User: The target is a bacterial peptidase S26 domain-containing protein: MFNLSGRWFPVVLWFMAAHLAFGRAYLVALNLTESLPGTIFLVEKGVMPARGELVAFRWEANWPYPHGSIFVKKLIGLPDSVVTANGRDFFVDGTSVGRAKERARTGEPLDIGLIGTIPEGHYYVAGSHPDSLDSRYRLTGWVGRNQIIGKAHRIF

The starting minibinder is: SEEALRRALRDAIRRIRDRDDDDDDDFIIVIYLGDNQYVIDFGDDGIRIEKYSRDGVEEIFEADDPSIYDDIEELVDLIIDVIRSQ

Computed backbone of the complex, before any changes:
């Protein structure tokens, strides 16, 4: 008889049951890698960042992420900032933001974002990643104050 | 690395514990990991952890007990274990 597996089976079951007793902590098994590929932010709720700092806001659309997902982008434009474009190349107060890609990473076409003067209560955001879905695109638009959670700090 | 996440969590929890009694500022930690987003809301009366995925939003942990902040290392271990179980 394989006594090791037989004797330890009740102990293993008890240990697994104890982990399930903390159940909500272990509902879905996910593997965190030794090298975290993700990014970690600390968000100060209710604190508005200055231009050039990171802002956390809730996603209003349902694609490509669920409504209410939190995005962190650089705050580039404030009320009264002027957004201009040369084709798909965007500028805020004369400073280049970058080019708006014609298609998302997954192939969906992306319409360019708004131009003109940013109204009160709205903000222009941009990320540095080539696939950033930000204010260069109509999907994201100019972020409303009601979407803003607060000032973000990158920890990792 | 997990060590970097632990340091970040420890620092965030210390900032919450050290805030002024008249200070009503709340903090969250947002972790982007793979296709998922984990949001840790550090409130006065405890913590809440939500998972955002393609399947929607799920609350994966809640504690309504301010004593959860009493032991920073225990709270860090708890948060890591919750996220790892996902």
């Amino acid at each position: 008889m394989f006594n090791l597996s037989g004797r330890w089976f009740p102990v293993v079951l008890w240990f697994m049951a104890a982990h399930l007793a903390f159940g909500r902590a272990y509902l879905v098994a996910l593997n965190l890698t030794e090298s975290l590929p993700g990014t970690i932010f600390l968000v100060e709720k209710g604190v508005m960042p200055a231009r050039g700092e990171l802002v956390a806001f809730r996603w209003e659309a349902n694609w490509p992420y669920p409504h209410g997902s939190i995005f962190v982008k650089k705050l580039i434009g404030l009320p009264d900032s002027v957004v201009t474009a040369n084709g798909r190349d965007f500028f805020v107060d004369g400073t280049s933001v970058g080019r708006a890609k014609e298609r998302a990473r997954t192939g969906e076409p992306l319409d360019i974002g708004l131009i003109g003067t940013i109204p009160e209560g709205h903000y222009y955001v941009a990320g540095s990643h080539p696939d950033s879905l930000d204010s260069r695109y109509r999907l994201t638009g100019w972020v409303g104050r009601n979407q803003i959670i607060g000032k973000a700090h990158r920890i990792f | 690395s997990e060590e970097a996440l632990r340091r970040a969590l420890r620092d965030a929890i210390r900032r919450i514990r050290d805030r002024d009694d008249d200070d009503d500022d709340d903090f969250i930690i947002v972790i982007y990991l793979g296709d998922n987003q984990y949001v840790i809301d550090f409130g006065d009366d405890g913590i809440r952890i939500e998972k955002y995925s393609r399947d929607g939003v799920e609350e994966i942990f809640e504690a309504d007990d301010p004593s959860i902040y009493d032991d920073i290392e225990e709270l860090v271990d708890l948060i890591i274990d919750v996220i790892r179980s996902q």

All structures and binding effects here are model predictions, and experiments might show otherwise.

The first mutant is V30→F/Y32→S, in the binder's first strand. V30 and Y32 form backbone hydrogen bonds with target F41 and T39, respectively. Both contact target I70, and Y32 also lies against F41. Does the pair help or hurt?

Reply: It hurts predicted binding, so the start remains the incumbent. The binder shifts, F30 gains contact with target F41 and V72, and S32 keeps only its backbone bond. Crowding at 30 or lost tyrosine contacts could be responsible.

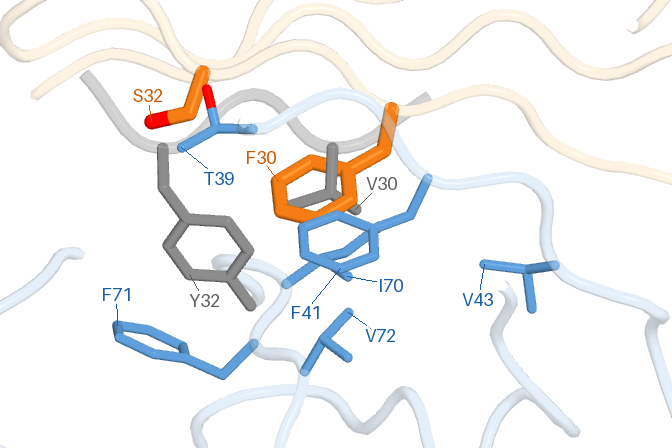
V30→F/Y32→S near target T39, F41, I70 and V72, with old side chains gray, new ones orange and target residues blue. These views use one predicted model apiece and draw its polar contacts as dashes; the text goes by what most predictions agree on, which may be fewer bonds.

User: Binder S1 grazes target L36 and F156, while Q37, in the second strand, touches target I70 and hydrogen-bonds to its backbone. What's the verdict on S1→Y/Q37→W?

Reply: Unfavorable: weaker predicted binding. Y1 lies against target L36 through G38 and F156, and W37 against target Y65, S69 and F71. The bulky rings may displace the binder, since its V30 loses target I70 and its Y52 loses target G68.

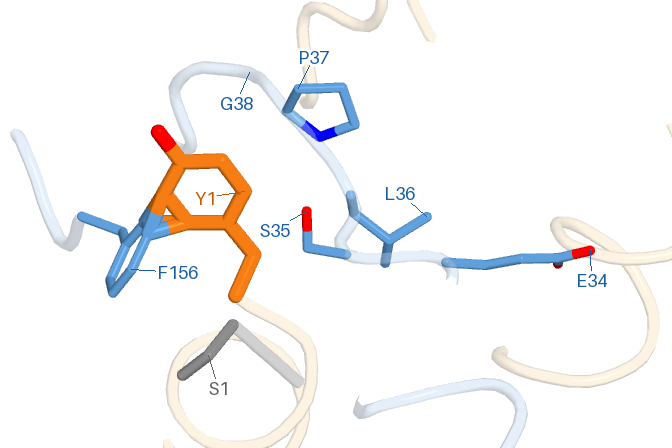
S1→Y near target L36, P37, G38 and F156.

User: Binder loop residue D26 rests against target K45, and their backbones share a hydrogen bond. Does D26→A bind less well than the incumbent?

Reply: No, about as well in the model, and the incumbent stays. Alanine keeps both contacts despite a shifted pose, suggesting that the acidic group is dispensable.

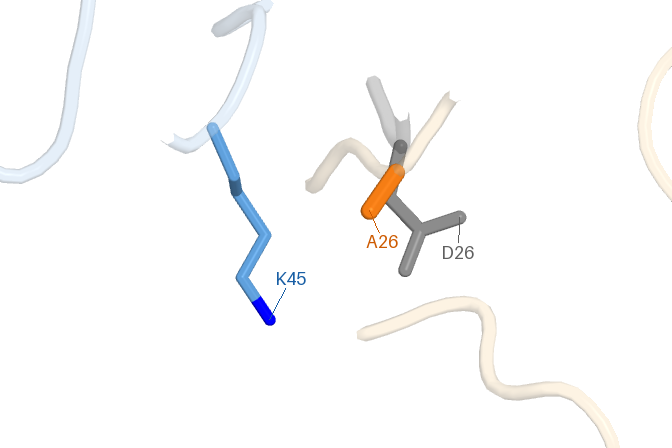
D26→A beside target K45.

User: Binder F27, in the first strand, covers target L42 and E44, and Y32 contacts target T39, F41 and I70. How does F27→D/Y32→K affect the favorability of binding?

Reply: It is predicted to go down. K32 keeps tyrosine's contacts, but D27 hardly reaches the target, and binder D26 loses its backbone bond. A carboxylate probably suits neither hydrophobic L42 nor acidic E44, though its effect isn't isolated.

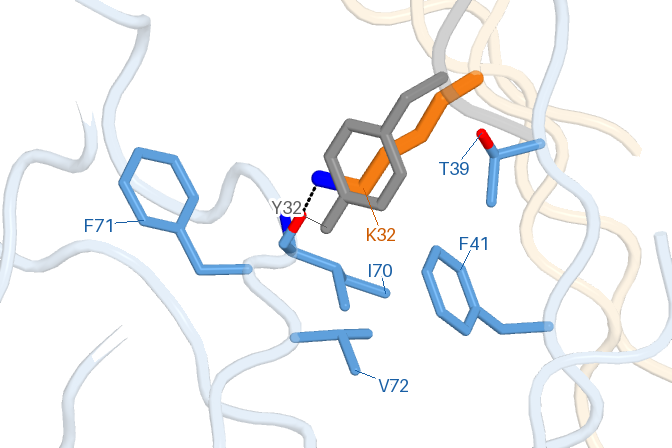
Y32→K near target T39, F41 and I70.

User: D26→G/Y32→N changes the loop residue against target K45 and the tyrosine against target F41. Does it help or hurt?

Reply: It helps greatly in the prediction, and this mutant becomes the incumbent. Both backbone bonds persist, N32 adds a side-chain hydrogen bond to target T39, and in the shifted pose binder D25 engages K45. Glycine may let the loop settle while asparagine secures the strand's other end, but neither can take sole credit.

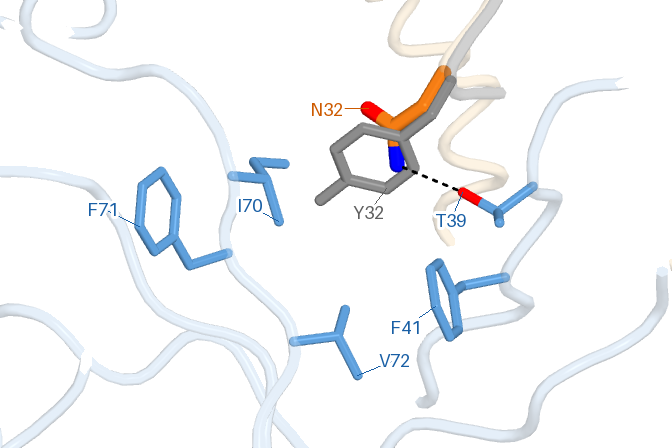
Y32→N near target T39, F41 and I70.

User: A12, in the binder's first helix, only brushes target L42. What's the verdict on A12→F?

Reply: Unfavorable: computed binding weakens. Phenylalanine reaches target L42 and I155, a seemingly good hydrophobic match, so the contacts don't explain the loss.

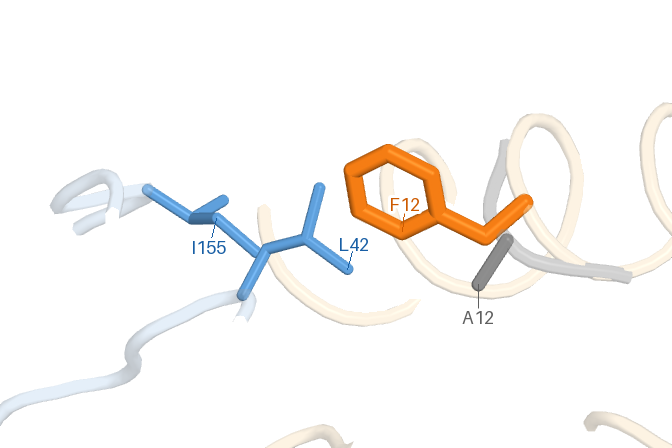
A12→F beside target L42 and I155.

User: Binder L33, in the first strand, now only skims target L36 and G38. Does L33→Q bind less well?

Reply: No, predicted binding is about the same, so leucine stays. Glutamine settles against target L36, but that contact apparently adds little.

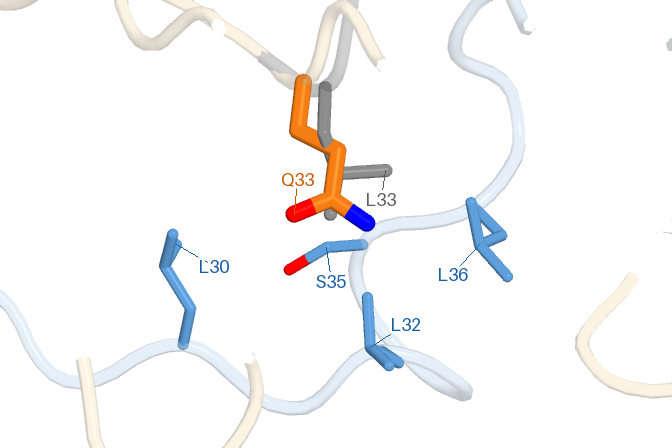
L33→Q near target S35 and L36.

User: Binder V30 still pairs with the backbone of target F41 and touches target I70. How does V30→M alone affect the favorability of binding?

Reply: It goes down in the model. Methionine adds contact with target F41 and V72, but the binder moves and its Y52 loses a hydrogen bond to target R58. A longer side chain here may disturb the fit elsewhere.

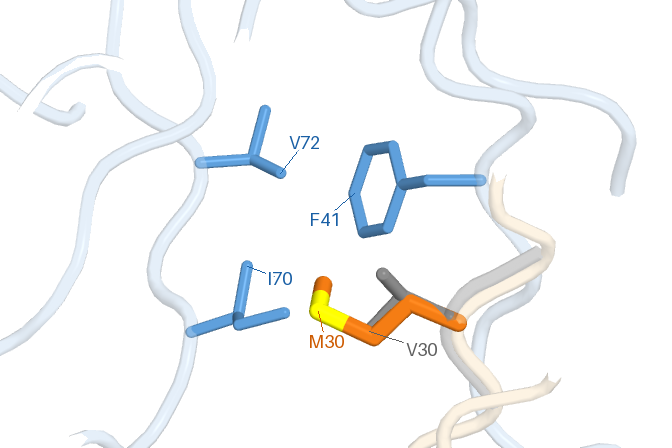
V30→M near target F41, I70 and V72.

User: Binder loop residue D25 touches target K45 and hydrogen-bonds to it through its own backbone. Does D25→A help or hurt?

Reply: Neither, by prediction, and D25 is retained. Alanine keeps the contact without the hydrogen bond, which suggests that bond matters little.

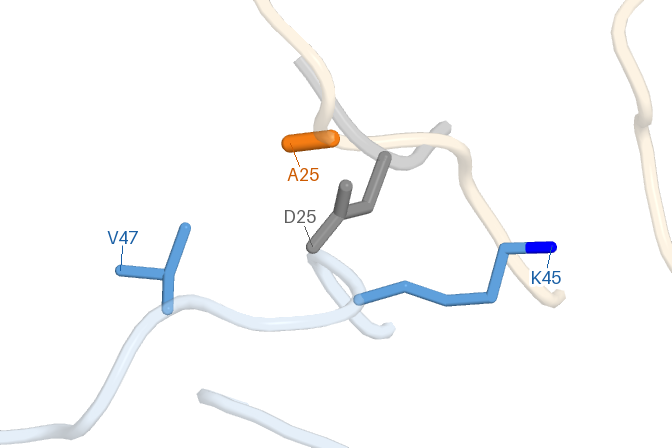
D25→A near target K45 and V47.

User: Binder R15, in the first helix, lightly touches target L42, and V30 sits against target I70. What's the verdict on R15→I/V30→Y?

Reply: Strongly unfavorable: much weaker predicted binding. I15 remains marginal. Y30 spreads across target F41, I70 and V72 and hydrogen-bonds to I70's backbone, but the pose changes and binder Q37 no longer rests on I70. Bulk at 30 is again suspect, though I15 may contribute.

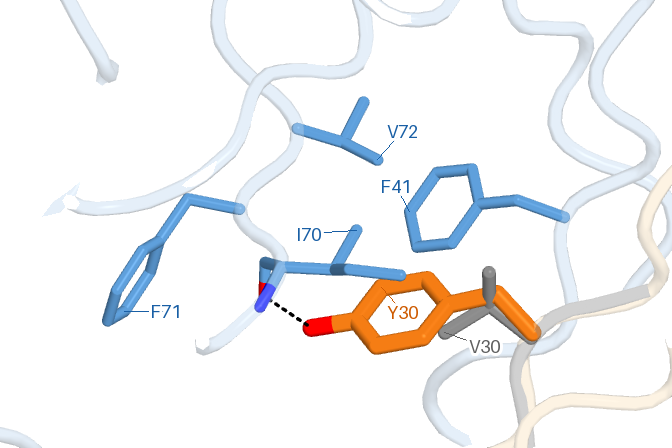
V30→Y near target F41, I70 and V72.

User: Binder F42, in the second strand, scarcely reaches target K45. Does F42→L bind less well?

Reply: No, it is predicted to bind better and becomes the incumbent. The leucine has no lasting target contact, but along the first helix A8 trades target I155 for F156, R15 gains target I155, and I16 gains target L42. Repacking within the binder may seat that helix better.

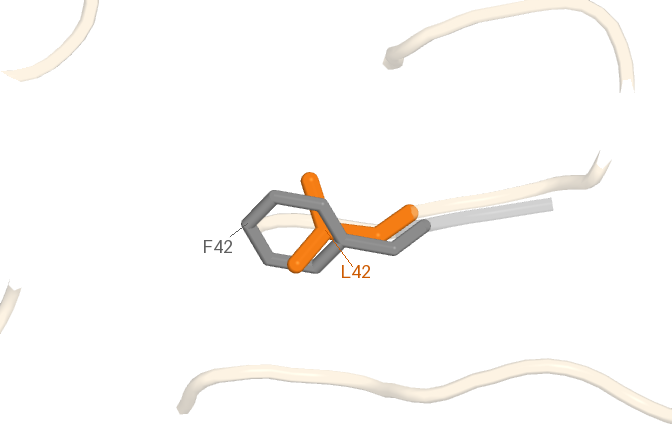
F42→L, with no target residue close enough to draw.

User: Binder R19, in the first helix, forms a salt bridge with target E44 and a hydrogen bond with target H153. Binder I28 pairs with the backbone of target V43 and touches target K45. How does R19→Q/I28→T affect the favorability of binding?

Reply: It drops sharply in the prediction. T28 keeps isoleucine's contacts, whereas Q19 loses both the salt bridge and the hydrogen bond. Losing arginine is the likelier cause, although the more polar threonine could share the blame.

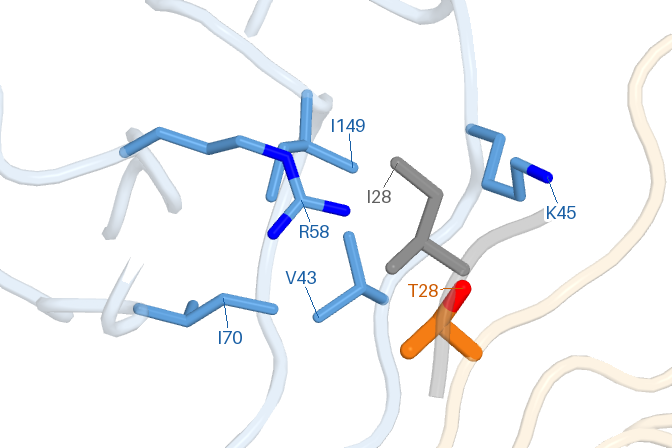
I28→T near target V43, K45 and I149.

User: Binder I31, in the first strand, leans on target I40. Does I31→V help or hurt?

Reply: Neither, in the model, so the incumbent stands. Valine still reaches I40, and the extra carbon seems unnecessary.

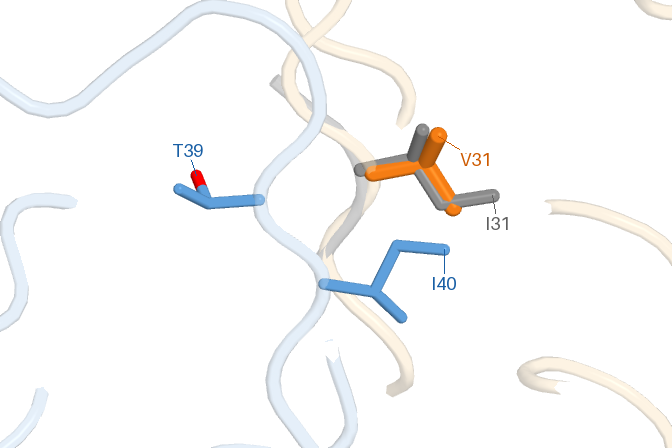
I31→V beside target T39 and I40.

User: In this incumbent, L33 rests against target L36, and Q37 touches and hydrogen-bonds to target I70. What's the verdict on L33→K/Q37→R?

Reply: Very unfavorable: expected binding is far weaker. K33 contacts target P37 instead, R37 loses the hold on I70, and the shifted helix gives up contacts with target L42, I155 and F156, despite gains elsewhere. Since position 33 tolerates glutamine, losing Q37 may matter more, but lysine isn't tested alone.

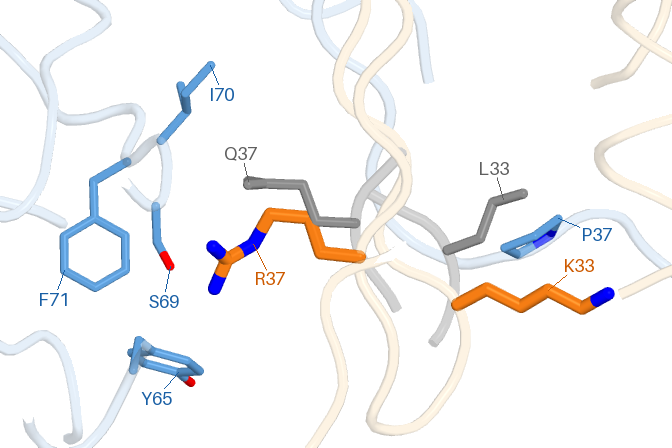
L33→K/Q37→R near target P37, I70 and F71.

User: Binder F27 covers target L42 and E44, and Y52, in the third strand, lies over target G68 and S69. Does F27→L/Y52→Q bind less well?

Reply: Yes, less well by prediction. L27 keeps the same partners and Q52 hydrogen-bonds to the backbones of G68 and S69, but binder R15 slips off target L42 and I155. One or both aromatic rings may help hold the pose.

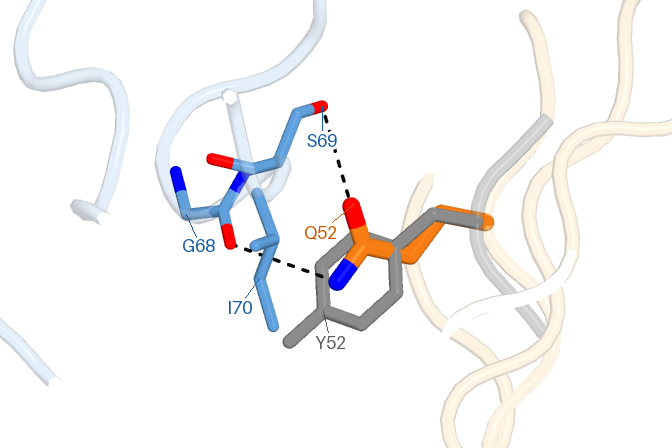
Y52→Q near target G68, S69 and I70.

User: The side chains of binder I28 and V30 touch target K45 and I70, respectively. How does I28→K/V30→I affect the favorability of binding?

Reply: It is predicted to fall steeply. The backbone pairing survives, but K28 brings a positive charge close to target K45 and R58, making repulsion likely. I30 additionally touches target V43, and its extra bulk may also count against it.

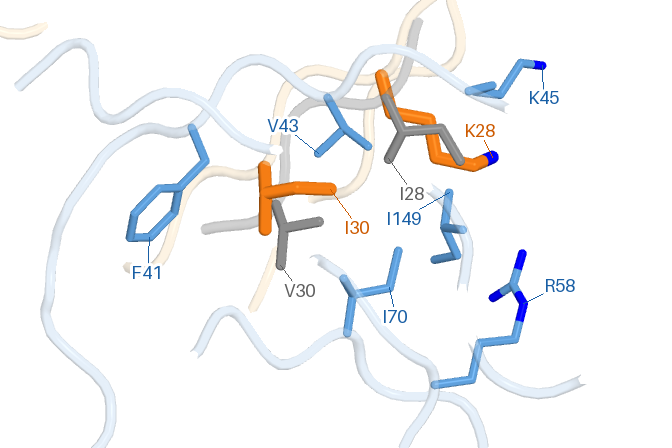
I28→K/V30→I near target V43, K45, R58 and I70.

User: Binder loop residue S53 makes glancing contact with target P66. Does S53→D help or hurt?

Reply: Neither, as modelled, and serine stays. Aspartate is just as peripheral, which probably explains the indifference.

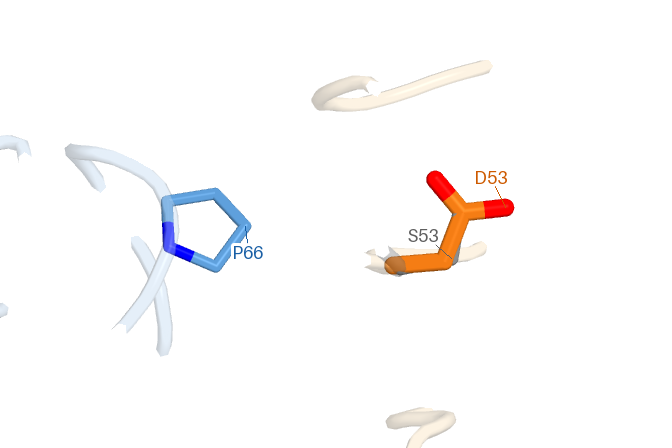
S53→D beside target P66.

User: Which design is best overall?

Reply: The one carrying D26→G/Y32→N/F42→L, which has a confidently modelled interface and is predicted to bind far better than the start: SEEALRRALRDAIRRIRDRDDDDDDGFIIVINLGDNQYVIDLGDDGIRIEKYSRDGVEEIFEADDPSIYDDIEELVDLIIDVIRSQ

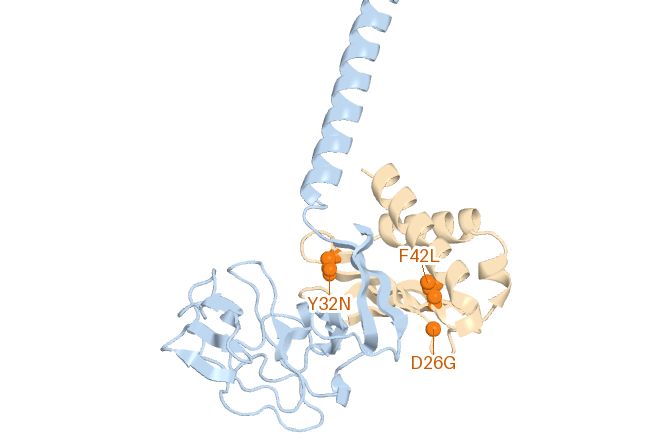
The final complex, with the target pale blue, the binder pale orange and D26→G/Y32→N/F42→L marked by orange spheres.

User: What does this target want from a binder?

Reply: The predictions favor a strand that pairs with the target's own, joining binder positions 26, 28, 30 and 32 to the backbones of target K45, V43, F41 and T39. Glycine at 26 together with asparagine at 32 suits its ends. Between them, the favored side chains are hydrophobic: F27, I28, a compact V30, and isoleucine or valine at 31.

Around that strand, the predictions support keeping binder R19 against target E44 and H153, Q37 on target I70, and Y52 over target G68 and S69, although that evidence comes from paired substitutions. Leucine at binder 42 appears to help indirectly, seating the first helix on target L42, I155 and F156. Binder positions 25, 33 and 53 tolerate the single substitutions tried.

The predictions argue against larger residues at binder 30, phenylalanine at 12 and, probably, positive charge at 28 or tryptophan or arginine at 37. Added bulk often gains local contacts here while weakening predicted binding overall.